# Reshaping a nanobody against a dynein light chain

A glutamate projects from a helix of the dynein light chain of Panagrolaimomorpha nematodes, placing a negative charge in the middle of the site studied here. The binder was a 120-residue nanobody. All structures and binding outcomes below were computed, and none came from an assay.

Target sequence: MKALTSPTLSSSSTSSTTINDDSIEPRITIKTVETENQKLLYAQQIIRELILSGKREEKDVAAKLKQSFDKTFGGTWHCIVGTSFGANLTHLENSFLYFYVENFAVMIFKCV

Starting nanobody: DVQLVESGGGLVQAGGSLGLSCAASGTIADFNLMGWYRQAPGKQREMVATSIQGDPPIYADSAKGRFTISRDNAKNTVYLQMNSLKPEDTAVYYCNYGGSVSPTTYIRYWGQGTQVTVSS

Co-folded model of the target and the binder:
Amino acid sequence: MKALTSPTLSSSSTSSTTINDDSIEPRITIKTVETENQKLLYAQQIIRELILSGKREEKDVAAKLKQSFDKTFGGTWHCIVGTSFGANLTHLENSFLYFYVENFAVMIFKCV
Amino acid sequence: DVQLVESGGGLVQAGGSLGLSCAASGTIADFNLMGWYRQAPGKQREMVATSIQGDPPIYADSAKGRFTISRDNAKNTVYLQMNSLKPEDTAVYYCNYGGSVSPTTYIRYWGQGTQVTVSS
């Protein structure tokens, strides 16, 4: 269940109210990780913000993830995002992650 | 824990500009994000702009081309420069801090919110 709820606001002039409110967070299910946890965590942050920004078009999410991985980690990465697909591919060692965000499967990998 | 201090809200005429800032303190994780969400009366809170450490910013479509988020990592502070403001930008703007703690644990903190009002 996912609902957006606000923390209780404070009227103080320099205070913050901080609540970890997981009602806004998309549910993520990890399937296969054959890379460093750093890359998995990075991918999760990007897709959380894309989903929360309202960007849910599969091709646009895939493009952003690929672009971010190319820029941040170098090389040429590929990304597939969809609700239902089969895949058969060969990837480089230590260069594959596969997880779901809600009902979207996300596959990120490097071939060469 | 993380605490967030926001500033910069106010009243501005349509077409005007306004800058927001948000400083984070406490235990700050690597690959954290900081950014801005907003909530107008009767609407759901929506993302405006997010700076993920090490990545180009992410903008909502309504913000692209008009808003610019920037980050000062030494001060753990993000800034939102809002230009060409429109009445529909009127909302409470909330600073947001997030970070994955583990593959299965994500923590998100919210500021108190600052009112931005754009008069027509």
């Amino acid at each position: 269940m996912k609902a957006l709820t606000s923390p209780t606001l404070s009227s103080s002039s320099t205070s913050s109210t901080t609540i970890n409110d997981d009602s806004i967070e998309p549910r993520i299910t990890i399937k296969t990780v054959e890379t460093e946890n750093q890359k998995l965590l990075y991918a999760q942050q990007i897709i959380r913000e894309l989903i929360l920004s309202g960007k849910r078009e599969e091709k646009d999410v895939a493009a952003k993830l690929k672009q971010s991985f190319d820029k941040t980690f170098g090389g040429t990465w590929h990304c597939i995002v969809g609700t239902s697909f089969g895949a058969n591919l060969t990837h480089l060692e230590n260069s594959f992650l596969y997880f779901y965000v809600e009902n979207f499967a996300v596959m990120i990998f490097k071939c060469v | 824990d993380v605490q967030l201090v926001e500033s910069g809200g106010g009243l501005v005429q349509a077409g005007g500009s306004l800058g927001l800032s948000c400083a984070a303190s406490g235990t700050i994780a690597d690959f954290n994000l900081m950014g801005w969400y907003r909530q107008a009366p009767g609407k759901q809170r929506e993302m405006v702009a997010t700076s993920i450490q090490g990545d180009p910013p992410i903008y909502a479509d309504s913000a692209k081309g008009r808003f610019t988020i920037s980050r000062d990592n030494a001060k753990n502070t993000v800034y939102l420069q809002m230009n060409s403001l429109k009445p529909e930008d009127t909302a409470v703007y909330y600073c947001n801090y997030g970070g994955s703690v583990s593959p299965t644990t994500y923590i998100r903190y919210w500021g108190q919110g600052t009112q931005v009002t754009v008069s027509s």

Residues are numbered sequentially along each chain, not by an antibody scheme. The glutamate, target E49, initially met nanobody L33, Y37, T50 and R108, with target Y42 and Q45 on the same helical face. Every substitution was in the nanobody, and each mutant was compared with the parent sequence, the best design up to that point.

## 1. F31Y+P57S

F31 in CDR1 packed against target Q38 and Y42, and its backbone hydrogen-bonded to target Q45. P57 in CDR2 had no steady contact. The model suggested that the pair left affinity about where it was, so the parent sequence stayed. Y31 kept the old contacts and reached target T72 and F73, while S57 grazed target K64. The extra contacts brought no evident gain.

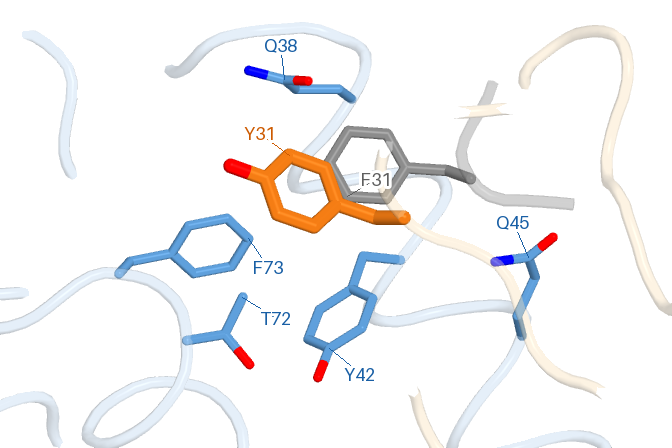
F31Y beside target Q38, Y42, T72 and F73, with the old side chain gray, the new one orange and target residues blue. Dashes in these pictures mark polar contacts in a single prediction; the text follows the consensus of the predictions, so the two can differ.

## 2. F31I+Y109W

F31 lay against target Q38 and Y42, and Y109 in CDR3 against target T18. Predicted affinity fell sharply, and the mutant was dropped. No reliable binding pose emerged. Isoleucine branches close to the backbone and tryptophan adds bulk, so either might have fitted poorly.

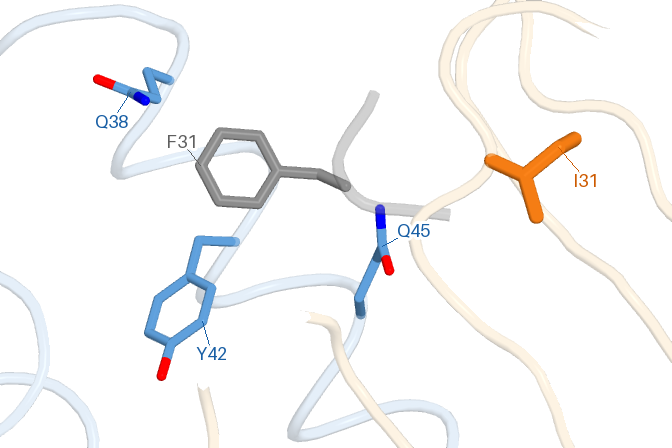
F31I laid onto the parent pose, with target Q38, Y42 and Q45.

## 3. Y59F+R108T+Y109L

R108 in CDR3 formed salt bridges with target E25 and E49 and hydrogen bonds with target N20. Y109 touched target T18, and Y59 had no steady partner. The trio was predicted to reduce affinity greatly and was discarded. The model could not place it with confidence. Losing a positive charge between two glutamates was a plausible cause, though not an isolated one.

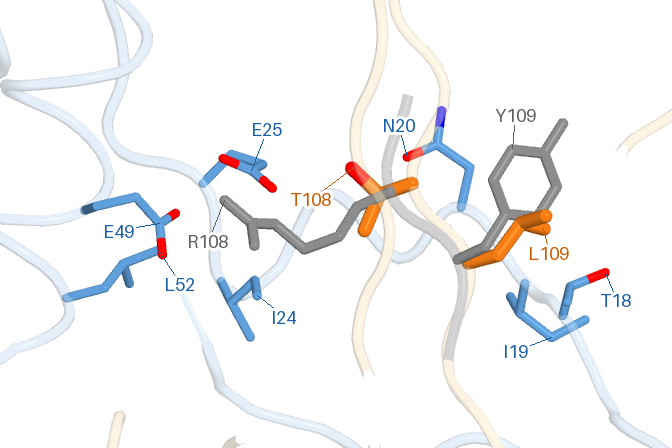
R108T+Y109L laid onto the parent pose, with target T18, N20, E25 and E49.

## 4. D55S

D55 in CDR2 rested on target Y42 and hydrogen-bonded to it and to target S68. The model suggested that serine raised affinity, and this mutant became the parent sequence. S55 kept the bond to S68 and bonded to Y42 through its backbone, while nanobody I52 gained packing on Y42. A small, neutral hydroxyl probably served these uncharged partners without the cost of stripping water from a carboxylate.

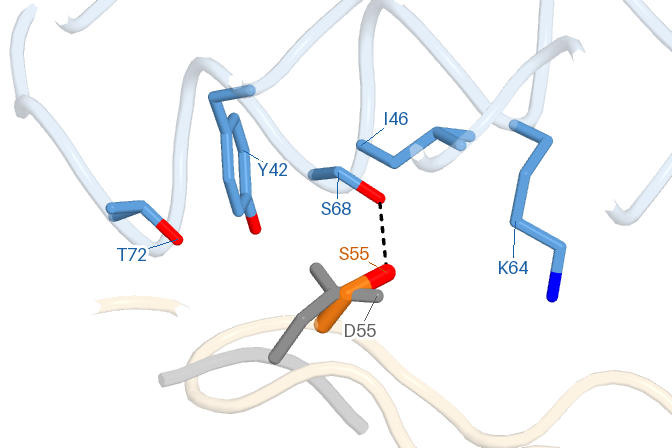
D55S with target Y42, I46 and S68.

## 5. S55F+V101L

S55 hydrogen-bonded to target Y42 and S68, whereas V101 in CDR3 had no steady contact. Computed affinity decreased, and the parent sequence was kept. F55 packed on target Q38, Y42 and F73 in a shifted pose, and L101 found no partner. Nanobody F31 lost its hold on target Y42, Q45 and T72, suggesting that the new ring had crowded it out.

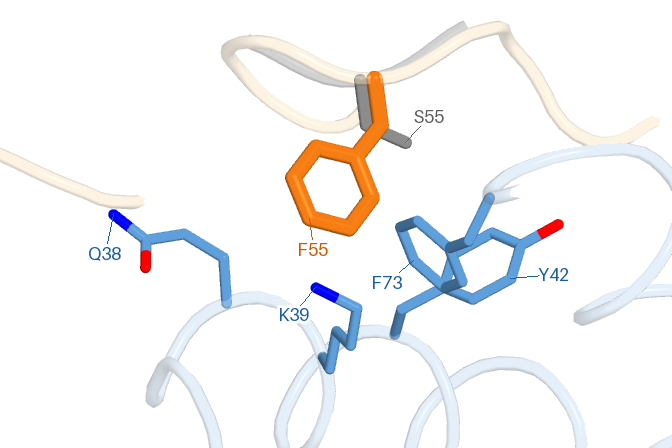
S55F with target Q38, Y42 and F73, the old binder laid onto the new pose.

## 6. F31L+I107R

In this parent, F31 packed on target Q38, Y42 and T72, and I107 in CDR3 had no steady contact. The pair was predicted to enhance affinity and was carried forward. L31 kept those contacts and the backbone bond to target Q45, adding target F73, while R107 met target S16. The pose shifted, and nanobody Q53 gained a backbone bond to target Y42 as CDR3 lost contacts with target L40, L41 and Q44. Flexible leucine may have suited the aromatic patch, but neither substitution was tested alone.

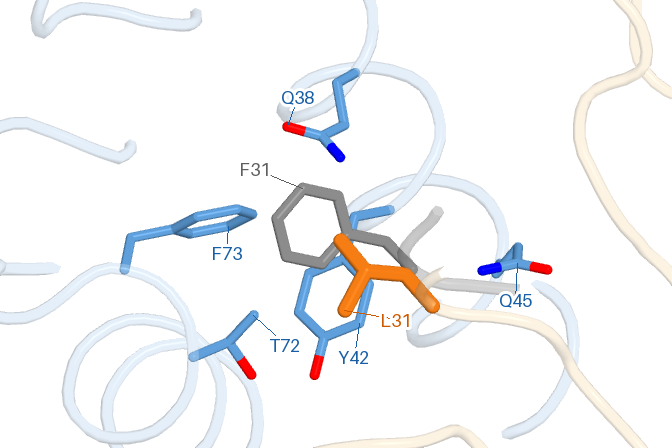
F31L among target Q38, Y42, T72 and F73.

## 7. T50D+Y59T+R107H

T50 in CDR2 hydrogen-bonded to target E49, Y59 brushed target S53, and R107 lay on target S16. The model put affinity far lower, and the mutant was set aside. None of the new residues held a steady contact, and in the shifted pose nanobody L31 left target T72 and F73. Repulsion between D50 and target E49 probably contributed.

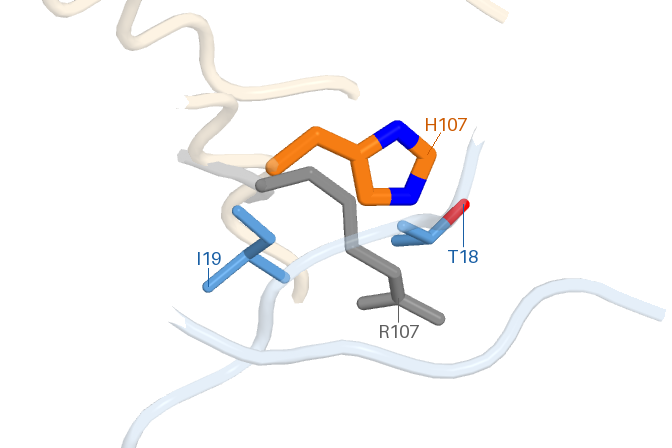
R107H with target T18 and I19, the old binder laid onto the new pose.

## 8. L33P

L33 in CDR1 packed against target Q45 and E49. Predicted affinity dropped steeply with proline, so the parent sequence stood. No dependable pose was found. Proline shortens the side chain and restricts the backbone, which this parent's loop may not have accommodated.

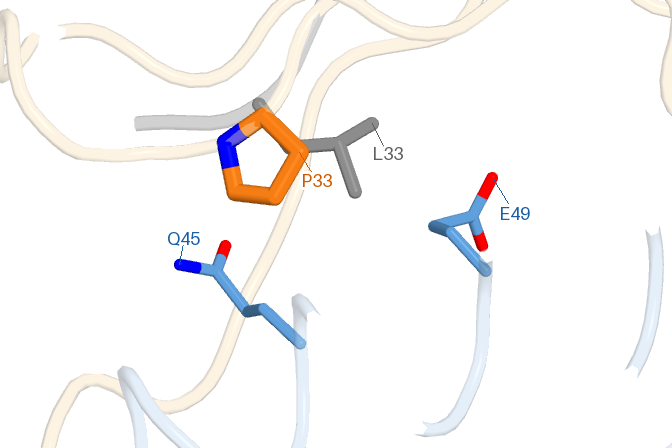
L33P laid onto the parent pose, with target Q45 and E49.

## 9. T50R+Q53G+P56L

Within CDR2, T50 bonded to target E49, the Q53 backbone bonded to target Y42, and P56 rested on target K64. The combination was predicted to weaken binding severely and was not kept. Its placement was uncertain. Arginine complements glutamate in charge but may have been too long here, and the other substitutions could have loosened the loop.

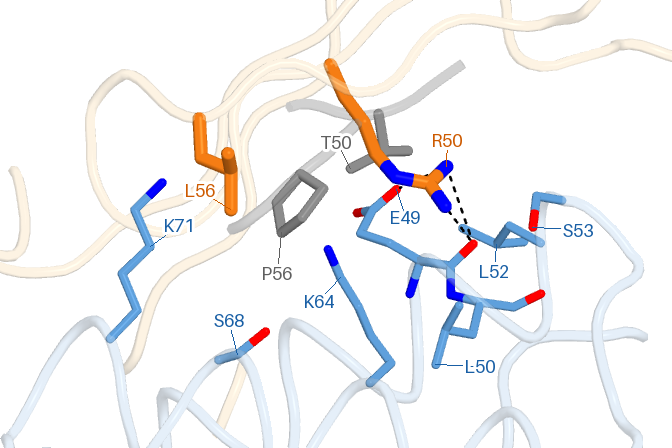
T50R+P56L with target E49, L50, S53 and K64.

## 10. S55P

S55 touched target I46 and hydrogen-bonded to target S68. The model suggested lower affinity with proline, and serine was retained. The nanobody adopted a different pose, with P55 against target Q38, Y42 and F73. As with phenylalanine, this packing apparently did not make up for losing the hydroxyl's bond to S68.

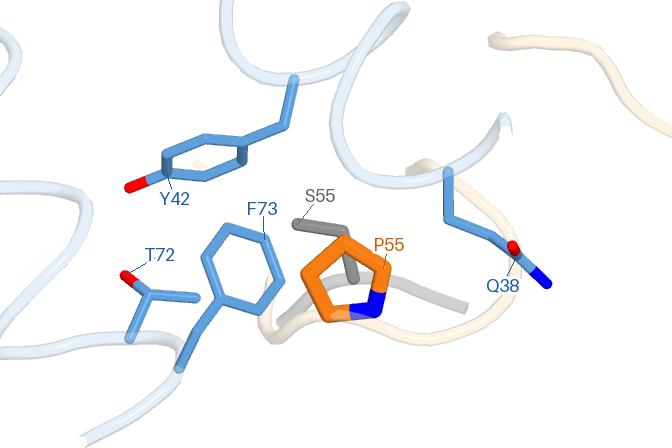
S55P with target Q38, Y42 and F73, the old binder laid onto the new pose.

## 11. G54N+Y59S+S100F

All three original residues made only glancing contact: G54 with target Y42, S68, K71 and T72, Y59 with target S53, and S100 with target L41. Modelled affinity declined, leaving the parent sequence in place. N54 packed on target T72, F100 packed on target L41, and S59 grazed target K55. The pose shifted and nanobody L33 lost target Q45, so the added bulk may have disturbed the fit.

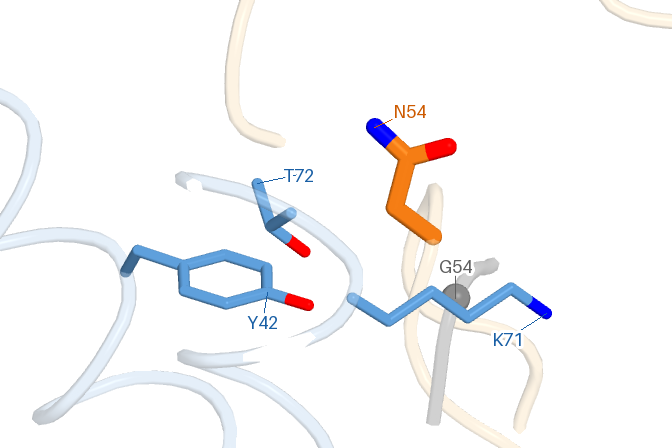
G54N with target Y42, K71 and T72.

## 12. R108V

In this parent, R108 formed a salt bridge with target E49 while lying near the positive target R48. Valine was predicted to reduce affinity drastically and was rejected. No credible pose remained. This single substitution showed that the model depended on the arginine, most likely for its charge and reach, which threonine also lacked in mutant 3.

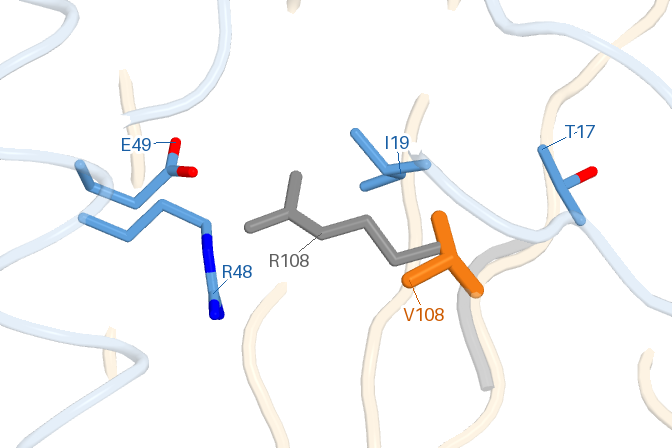
R108V laid onto the parent pose, with target R48 and E49.

## 13. I52L

I52 in CDR2 packed against target Y42, Q45 and I46. The model suggested that leucine left affinity far lower, and isoleucine stayed. The mutant could not be confidently positioned. Because the two residues are isomers, the loss pointed to the shape of the branching rather than to size or hydrophobicity.

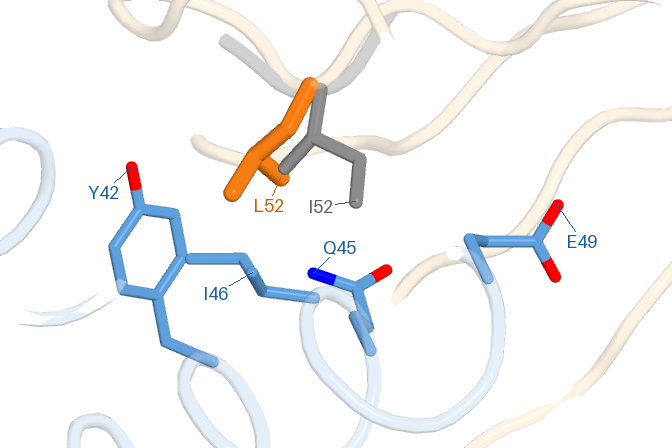
I52L laid onto the parent pose, with target Y42, Q45 and I46.

## 14. P103K+T104Y+Y109N

In CDR3, the P103 backbone bonded to target N37, T104 skimmed the same residue, and Y109 lay on target S16. Computed affinity decreased greatly, and the mutant was abandoned. No convincing complex was obtained. Removing the proline might have relaxed the loop, but the contacts did not single out a cause.

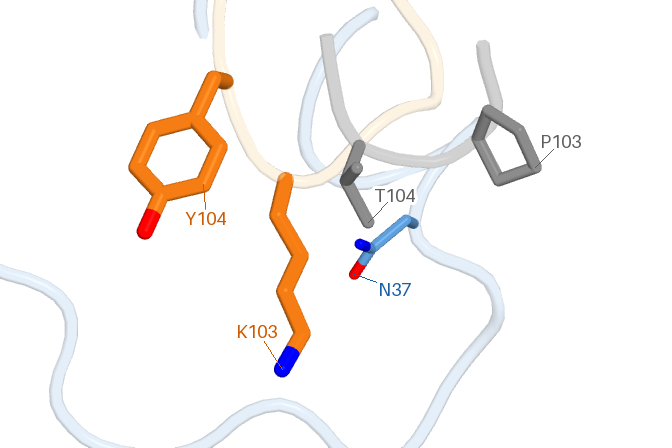
P103K+T104Y laid onto the parent pose, with target N37.

## 15. L33P+T50A+G99Y

L33 packed on target Q45 and E49, T50 hydrogen-bonded to that glutamate, and G99 in CDR3 barely reached target Q45. The trio was predicted to enhance affinity and became the parent sequence. P33 kept both contacts, A50 packed on E49 without a hydrogen bond, and Y99 only brushed Q45. In the shifted pose, nanobody N32 and the S100 backbone gained bonds to Q45, although nanobody L31 lost target Q38 and F73.

L33P alone had been strongly unfavorable in mutant 8, so its effect depended on its companions. Together they may have reseated the loops around target Q45.

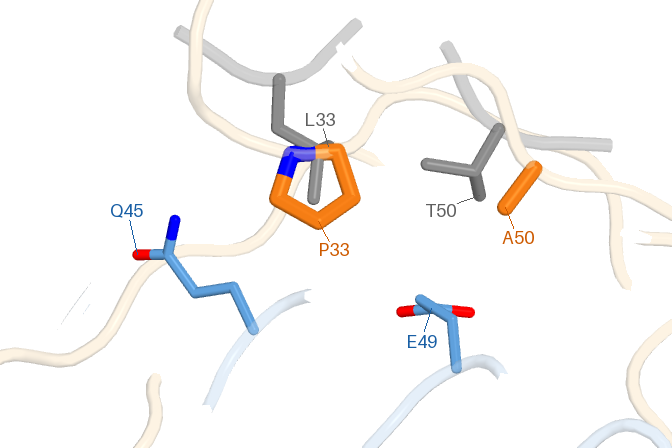
L33P+T50A with target Q45 and E49.

## 16. S55N+Y106R

S55 bonded to target S68, and Y106 in CDR3 lay across target E25, Q45 and R48. The model suggested much lower affinity, and the pair was discarded. No trustworthy pose was found. Arginine would have replaced a flat ring with a positive charge beside target R48, while asparagine may have been too large for the serine's place.

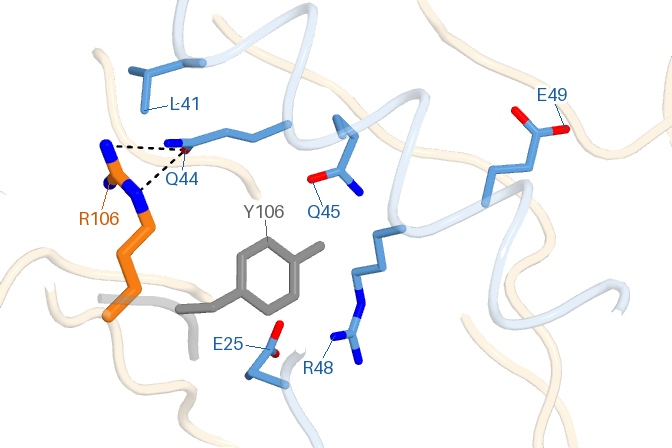
Y106R with target E25, Q45 and R48.

## 17. G54E+R107P

G54 lightly touched target Y42, Q67, S68, K71 and T72, while R107 had no steady contact in this parent. Predicted affinity fell a long way, and the parent sequence was kept. E54 packed on target K71 and T72, and P107 grazed target N20. The pose shifted, and CDR3 lost contacts with target L40, Q44 and Q45. Crowding at position 54 or stiffening at 107 could have been responsible.

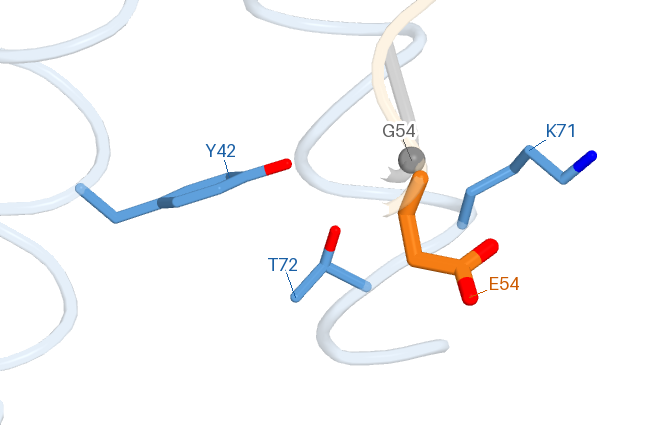
G54E with target Y42, K71 and T72.

## 18. G54A

G54 again sat just within reach of the target surface around Y42, K71 and T72. Alanine was predicted to reduce affinity and was not adopted. A54 packed on target K71 and T72, while nanobody W110 lost target N20. Since even a methyl group was unfavorable, this turn probably needed glycine's small size or backbone freedom, consistent with mutants 11 and 17.

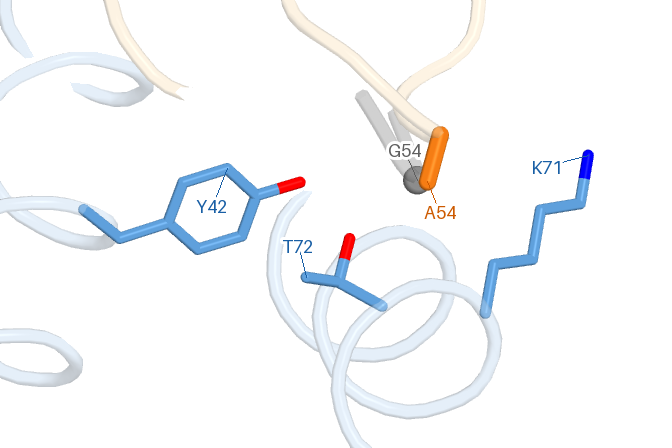
G54A with target Y42, K71 and T72.

## The resulting design

Mutant 15 was the best overall, carrying F31L+L33P+T50A+D55S+G99Y+I107R. It had a confidently modelled interface and far higher predicted affinity than the starting nanobody.

Final nanobody: DVQLVESGGGLVQAGGSLGLSCAASGTIADLNPMGWYRQAPGKQREMVAASIQGSPPIYADSAKGRFTISRDNAKNTVYLQMNSLKPEDTAVYYCNYGYSVSPTTYRRYWGQGTQVTVSS

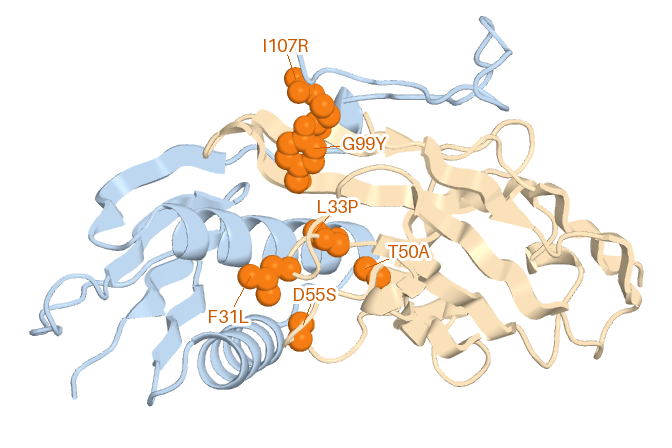
The final complex, with the target pale blue, the nanobody pale orange and the side chains that differ from the start as orange spheres.

## What this target wants from a binder

The predictions favored a close fit along the helical face bearing target Y42, Q45 and E49. They favored arginine at nanobody position 108, bridging target E25 and E49, and isoleucine specifically at 52, against target Y42 and I46. In CDR2 they also favored glycine at 54 and a small, neutral hydroxyl at 55 for target S68. Nanobody Y37 supplied a hydrogen bond to target E49 and Y106 covered target Q45 and R48, though neither was tested alone.

Other preferences came only as combinations. Leucine at nanobody position 31, against target Y42 and T72, arrived with R107, and the compact P33 and A50 beside target E49 arrived with Y99.

The predictions argued against removing the arginine at 108, adding a side chain at 54, or introducing P33 alone. Less directly, they disfavored bulk at 55, charge at 50, and replacing the tyrosines at 106 and 109. Extra packing often came with lower predicted affinity, so a new contact was best judged by what happened to the rest of the interface.